Designing a minibinder against Ubiquitin-related modifier 1

The target was Ubiquitin-related modifier 1, with this sequence: MAIKIKVEFLGGLDIISNSVREHKCVIPFEEGEATVADLITYITKNIISDPKDIPVFIEDGTVRPGILVLINDTDWELEGMEEYVIESGDVFTFTSTLHGG

The starting binder was a helical minibinder of 92 residues: SEQRKIFEKEFEIMREELKEMFKILKALRKAGKFSEKMEELHELFKQAQALFRKFKILLWAGKMTPEKLKELKEKFAEIIKEHEELAKEIEQ

The site on the target had an acidic stretch, with Asp73, Thr74 and Asp75 in a loop and Glu77, Leu78 and Glu79 in a helix. Beside it lay an uncharged patch made of Pro65, Gly66 and Thr97 in loops and Ile67, Leu68 and Leu70 in a strand. The binder faced this surface with its first two helices. Every structure and every effect on binding described here came from a prediction model, not from a laboratory test. Each step was compared with the best design so far, which we will call the reference.

In the first step, the binder's Phe11 went to Tyr, Phe22 to Asn, Gln49 to Leu and Trp60 to Asn. After these substitutions, it was predicted to bind far more loosely, and it could not be placed reliably on the target. Gln49 had hydrogen-bonded to the target's backbone at Asp73 and Asp75, which a leucine side chain cannot do, and Trp60 had covered target residues Pro65 through Leu68. Either loss may have mattered, as may the other substitutions.

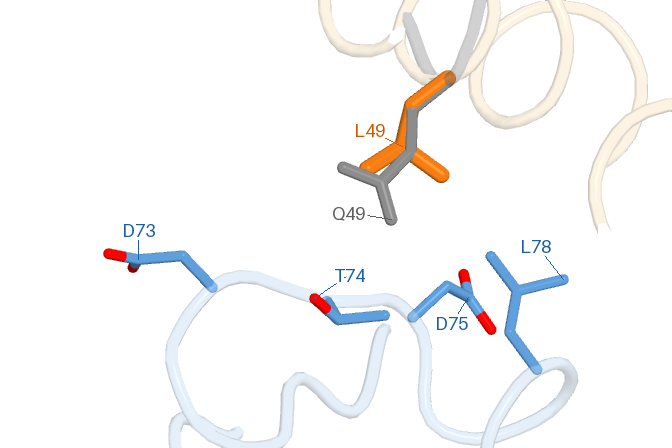
Gln49 to Leu, laid onto the earlier design's pose, with the old side chain gray, the new one orange, and the target's Asp73, Thr74, Asp75 and Leu78 blue. In every panel, a dashed line is a polar contact in that particular model; some don't hold up in repeat predictions, and the text doesn't count them.

The second step changed the binder's Phe76 to Leu and Glu78 to Lys. Predicted binding rose, and this became the reference. Neither position, both in the third helix, had steady contact with the target before or after. Elsewhere, the target's Leu78 lost contact with binder Phe22 and gained it with Gln49, but that exchange did not clearly explain the gain.

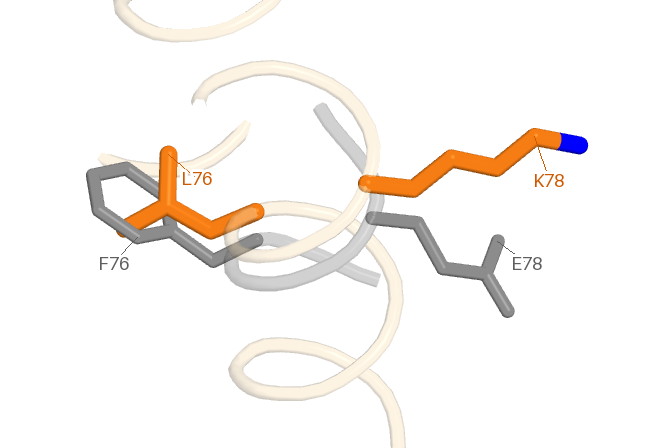
Phe76 to Leu and Glu78 to Lys on the binder, with no target residue near enough to draw.

Next came Leu18 to Val, Phe45 to Thr, Arg53 to Phe and Ala61 to Asn, which together were expected to weaken the complex. Binder Phe53 reached the target's Leu70 and Asp75 as well as Leu68. However, Val18 only grazed the target's Leu78, and Thr45 gave up the phenylalanine's contacts with Thr74 and Leu78. Thinner hydrophobic cover around that leucine plausibly outweighed the new packing.

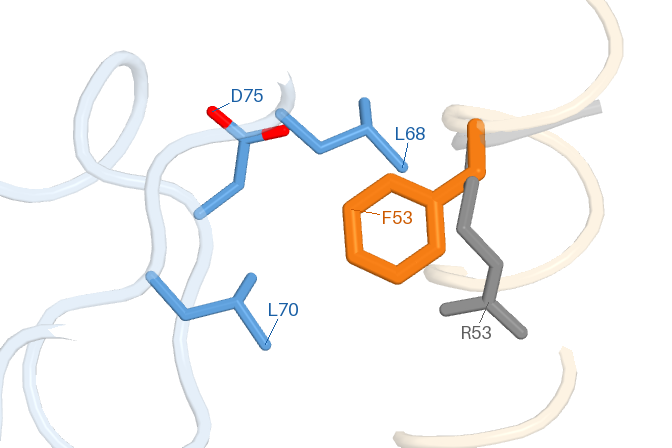
Arg53 to Phe, with the target's Leu68, Leu70 and Asp75.

After Ala27 to Glu, in the binder's first helix, modelled binding remained comparable. Neither side chain engaged the target steadily, so the added charge apparently had little to act on. The substitution was not kept.

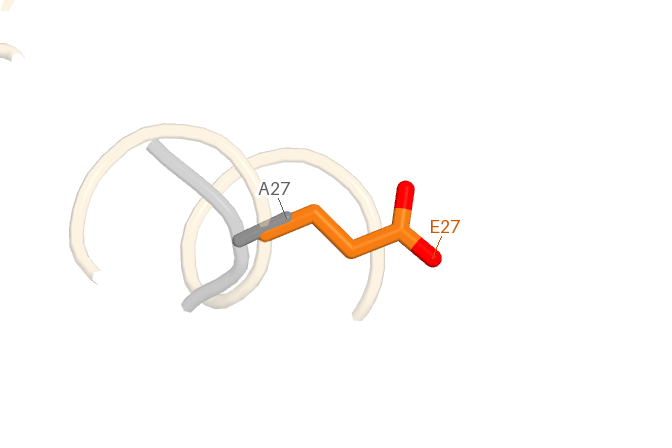
Ala27 to Glu, with no target residue close enough to show.

With Leu18 to Val, Phe52 to Asp, Arg53 to Phe and Lys56 to Met, the binder was predicted to bind far more loosely. No dependable arrangement of the complex emerged. In the reference, Phe52 had rested against the target's Asp75 and Glu77, and Lys56 had formed salt bridges with both. Removing positive charge while adding an acid beside those carboxylates probably made a poor electrostatic match.

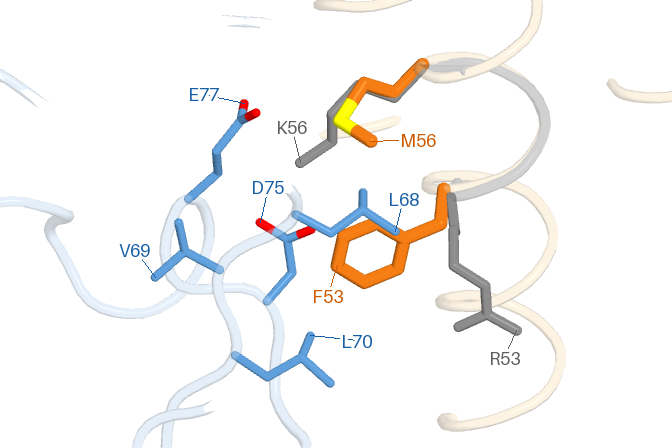
Lys56 to Met and Arg53 to Phe, laid onto the earlier design's pose, with the target's Leu68, Val69, Leu70, Asp75 and Glu77.

Given Lys56 to Arg alone, in the binder's second helix, predicted binding dropped sharply, and the binder's position became uncertain. The lysine had lain against the target's Leu68 while pairing with Asp75 and Glu77. Arginine kept the positive charge, so charge alone was evidently insufficient. Its broad guanidinium group may not have fitted where the compact amine did.

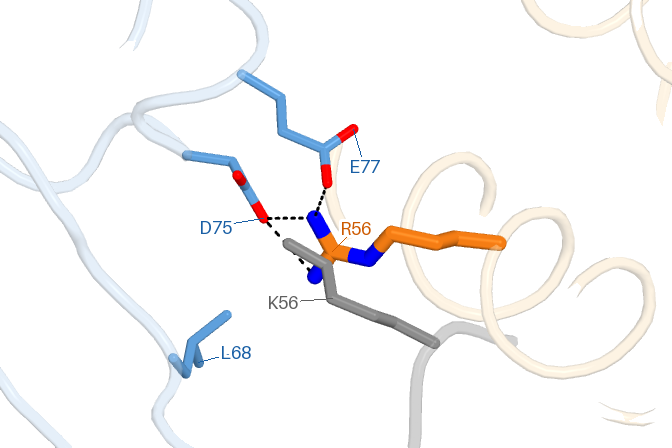
Lys56 to Arg, with the target's Leu68, Asp75 and Glu77.

The seventh step combined Arg15 to Tyr, Phe45 to Leu, Arg53 to Phe and Ile57 to Phe, and was expected to weaken the complex greatly. There was no trustworthy structure to inspect. Tyrosine could not have kept Arg15's salt bridge to the target's Glu77, and new rings might have crowded the target's Leu68 and Thr97, but the individual effects could not be separated.

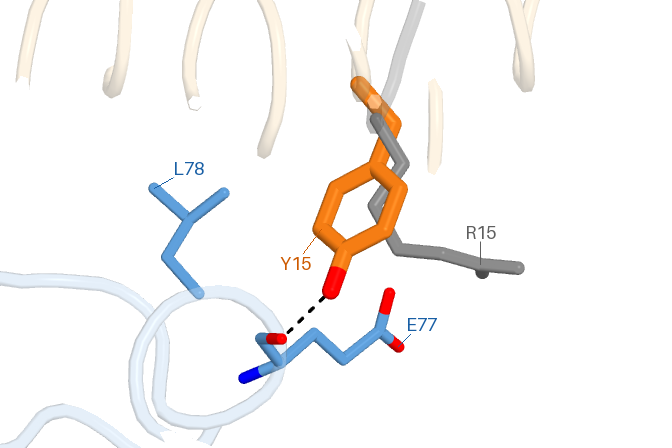
Arg15 to Tyr, with the target's Glu77 and Leu78.

Computed binding after Ala61 to Trp remained about the same. The alanine, on the binder's second helix, had hardly reached the target. The tryptophan hydrogen-bonded to the target's Thr97 and leaned on Leu98 and His99. Extra contacts at the rim thus brought no evident benefit, and the reference kept its alanine.

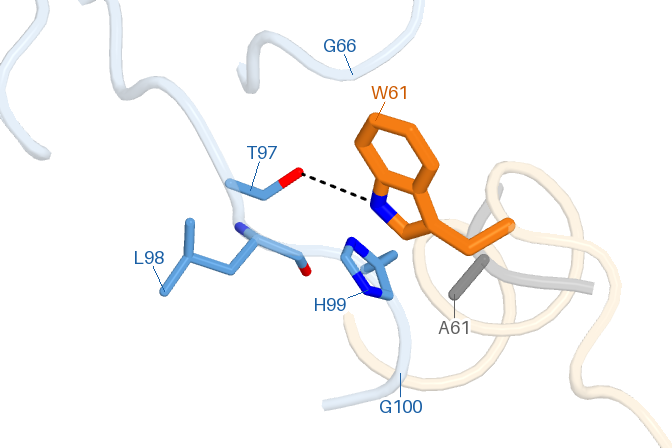
Ala61 to Trp, with the target's Gly66, Thr97, Leu98, His99 and Gly100.

After Phe22 to Ala together with Lys56 to Arg, the binder was expected to hold the target far more loosely, and its placement was unresolved. Alanine removed a ring that had touched the target's Thr74 and Glu79. Because the arginine had already been very damaging by itself, this step said little about position 22.

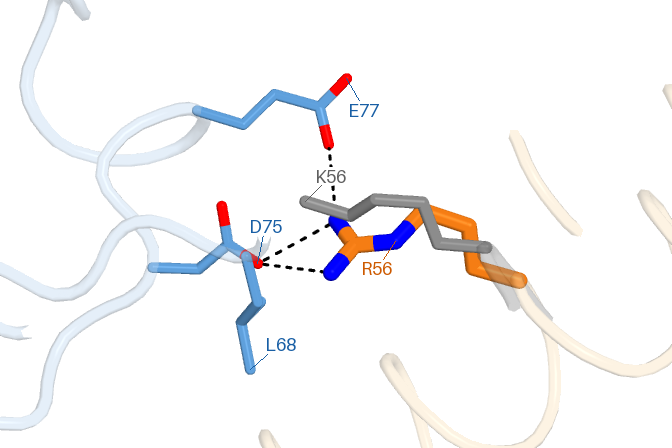
Lys56 to Arg, shown beside the target's Leu68, Asp75 and Glu77.

Given Phe22 to Leu alone, predicted binding rose, and the substitution was carried into a new reference. Where the phenylalanine had met the target's Thr74 and Glu79, the leucine settled against Leu78, and binder Lys26 gained a salt bridge to Glu79. The smaller side chain seemingly found a better hydrophobic partner while leaving the acid accessible to the lysine.

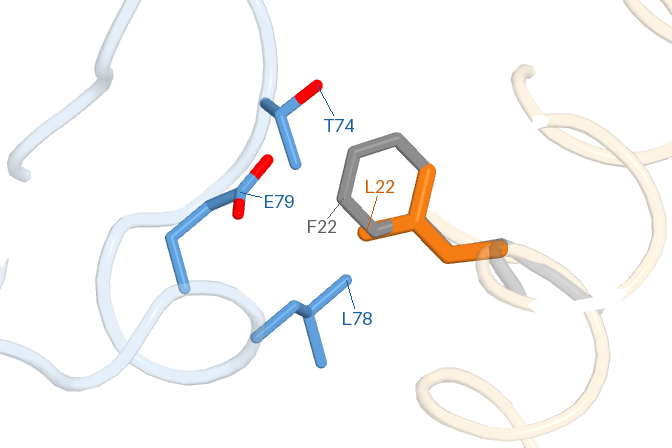
Phe22 to Leu, with the target's Thr74, Leu78 and Glu79.

Phe52 to His, in the binder's second helix, was expected to weaken the complex severely. Histidine stayed against the target's Asp75 but lost the phenylalanine's contact with Glu77, and binder Phe11 slipped off Glu77 too. A smaller, more polar ring apparently could not supply the same packing, even among acidic neighbours.

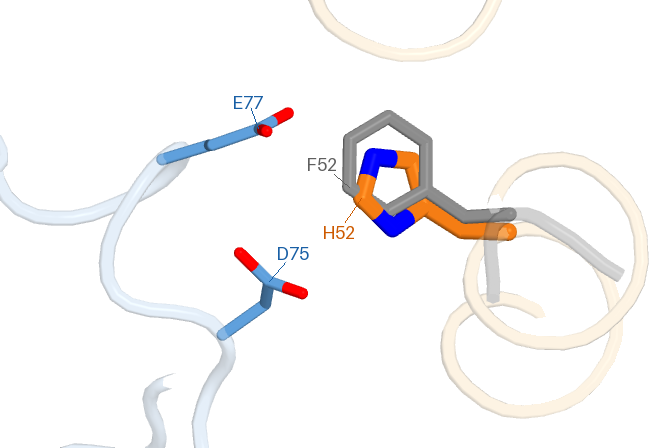
Phe52 to His, with the target's Asp75 and Glu77.

Step twelve brought Arg15 to Phe, Leu22 to His, Gln49 to His and Phe52 to Arg. Modelled binding deteriorated greatly, and no convincing docked structure was found. The replaced residues had supplied a salt bridge to the target's Glu77, packing around Leu78, and backbone hydrogen bonds to its acidic loop. With so much disturbed at once, no single substitution could take the blame.

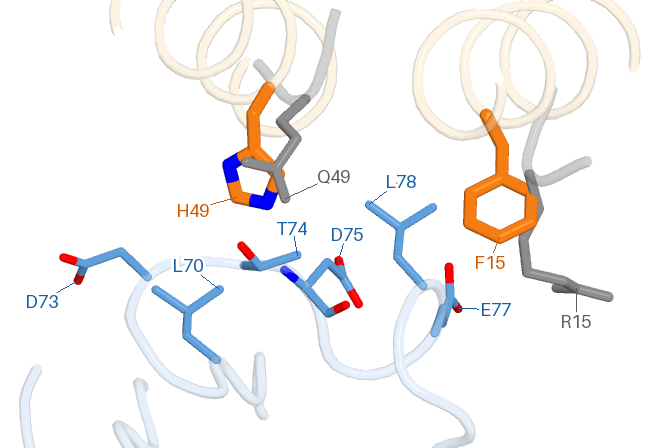
Gln49 to His and Arg15 to Phe, with the target's Leu70, Asp73, Thr74, Asp75, Glu77 and Leu78.

After Arg15 to Lys and Trp60 to Arg, the binder was predicted to bind much more loosely. Lys15 kept the salt bridge to the target's Glu77, though packing on that residue from binder positions 11, 15 and 52 disappeared. Arg60 also paired with Glu77 and hydrogen-bonded to the backbone of target Pro65. These polar contacts probably could not replace the tryptophan's flat cover over Pro65 through Leu68.

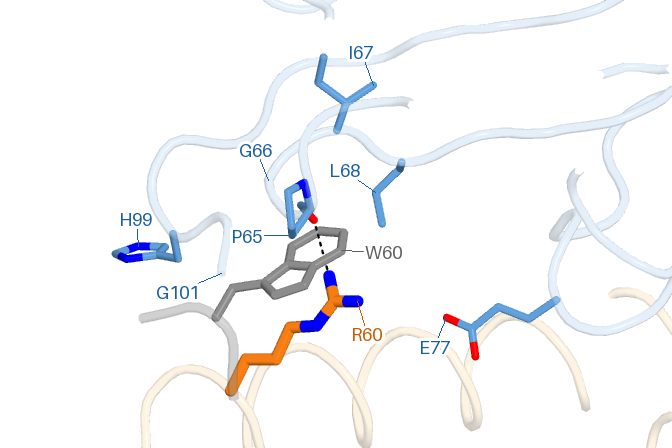
Trp60 to Arg, with target residues including Pro65, Gly66, Ile67, Leu68 and Glu77.

Predicted binding, given Lys56 to Asn, dropped steeply. The short, neutral asparagine merely brushed the target's Glu77, losing the salt bridges to Asp75 and Glu77 and the contact with Leu68. Binder Phe11 and Arg15 also stopped packing against Glu77. Taken with the arginine result, this suggested that the position needed both the charge and the shape of lysine.

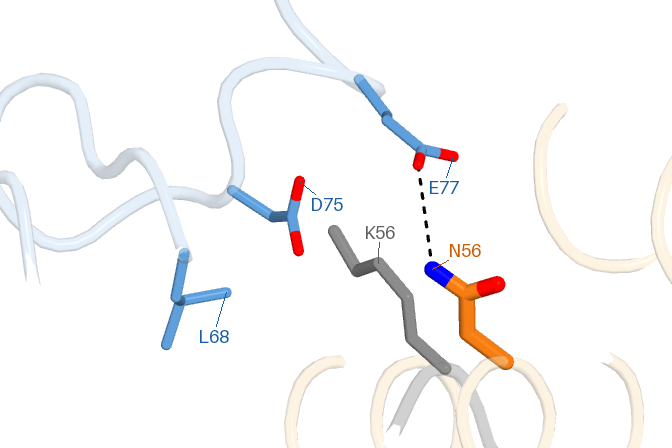
Lys56 to Asn, with the target's Leu68, Asp75 and Glu77.

Phe11 to His with Gln49 to Arg was expected to weaken the complex. Arg49 kept the backbone hydrogen bond to the target's Asp73 and bonded to Thr74, but let go of Asp75's backbone and of Leu78. The target's Glu77 lost both its contact with binder position 11 and its salt bridge with Arg15. New contacts from binder Arg53, including a salt bridge to Asp75, apparently did not compensate.

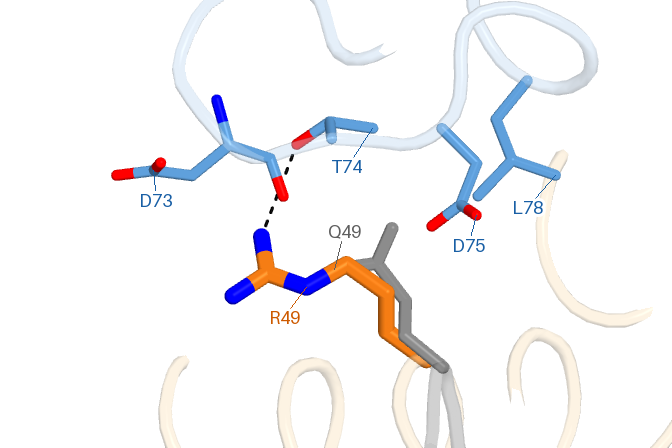
Gln49 to Arg, with the target's Asp73, Thr74, Asp75 and Leu78.

After Leu22 to Ala, Arg53 to Phe, Lys56 to Met and Ala61 to Ser, computed binding deteriorated greatly, leaving no reliable picture of the complex. Methionine resembles lysine in length but has no charge to offer the target's Asp75 and Glu77. That was a plausible cause, although trimming binder Leu22 away from the target's Leu78 may have contributed.

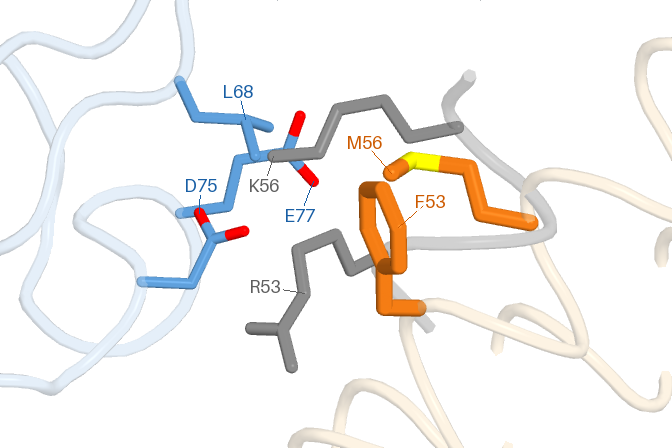
Arg53 to Phe and Lys56 to Met, with the target's Leu68, Asp75 and Glu77.

Step seventeen changed Arg15 to Lys, Lys46 to Leu, Arg53 to Ile and Lys54 to Glu. Afterwards the binder was predicted to bind more tightly, and all four entered the reference. Lys15 preserved the packing and salt bridge at the target's Glu77, and Ile53 preserved the contact with Leu68. Leu46 newly touched the target's Asp73, while Glu54 stayed off the interface.

Nearby, binder His42 gained a hydrogen bond to Asp73, Phe52 reached the target's Leu78, and Gln49 shifted its packing from Leu78 to Asp75. A closer fit around the acidic loop may explain the gain, but the credit belonged to the set.

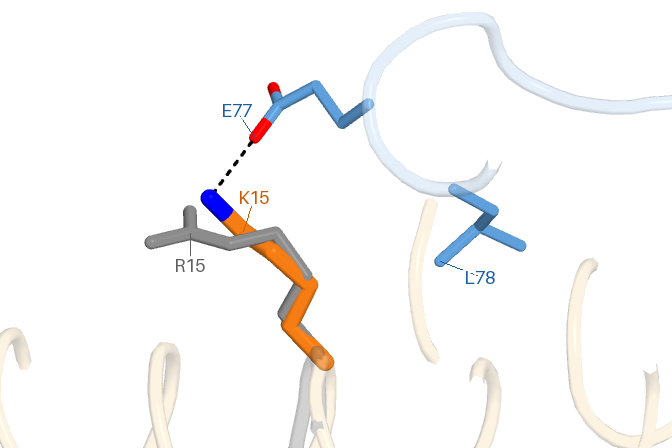
Arg15 to Lys, with the target's Glu77 and Leu78.

Given Lys26 to Arg, Phe45 to Met, Phe52 to Val and Lys56 to Ile, predicted binding dropped a long way, and the binder could not be positioned with confidence. Isoleucine could not form salt bridges to the target's Asp75 and Glu77, and both replaced rings had lain against its Leu78. The result agreed with the single substitutions at 52 and 56, and revealed little about the other two.

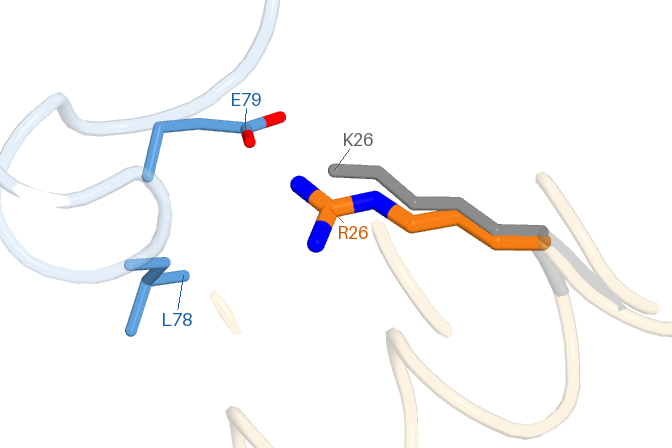
Lys26 to Arg, laid onto the earlier design's pose, with the target's Leu78 and Glu79.

The best design overall was therefore that of step seventeen, predicted to bind far better than the start. It carried Arg15 to Lys, Phe22 to Leu, Lys46 to Leu, Arg53 to Ile, Lys54 to Glu, Phe76 to Leu and Glu78 to Lys.

Its sequence was: SEQRKIFEKEFEIMKEELKEMLKILKALRKAGKFSEKMEELHELFLQAQALFIEFKILLWAGKMTPEKLKELKEKLAKIIKEHEELAKEIEQ

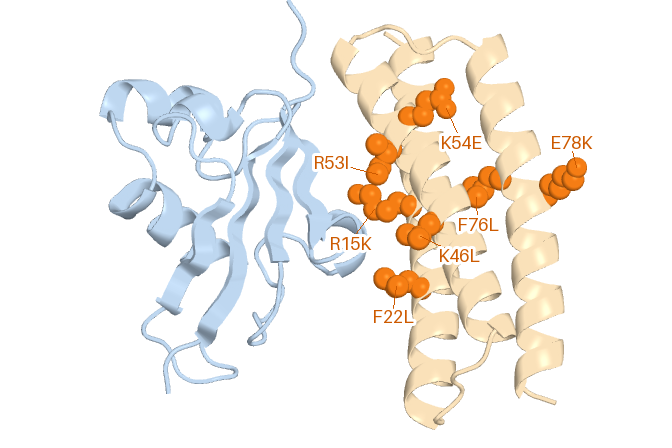
The whole final complex, with the target pale blue, the binder pale orange, and side chains that differ from the start as orange spheres.

So what did this target want from a binder? The predictions favored well-placed positive charges facing its acids: binder Lys56 against Asp75 and Glu77, Lys15 against Glu77, and Lys26 against Glu79. They also favored hydrophobic cover around the target's Leu78, from binder Leu18, Leu22, Phe45 and Phe52. The clearest evidence, from single substitutions, supported lysine at 56, phenylalanine at 52, and leucine over phenylalanine at 22.

On less direct evidence, they favored glutamine at binder position 49 to hydrogen-bond with the acidic loop's backbone, and His42 and Leu46 beside the target's Asp73. Over the uncharged patch they favored nonpolar side chains, with binder Trp60 across Pro65 through Leu68, Ile53 on Leu68 and Ile57 on Thr97.

The predictions argued against replacing the binder's Lys56, even with arginine, and against histidine at 52. Combinations that put a polar residue at 60 or stripped side-chain cover from the target's Leu78 also fared poorly, and a large ring at position 61, on the rim, added contacts without improving predicted binding.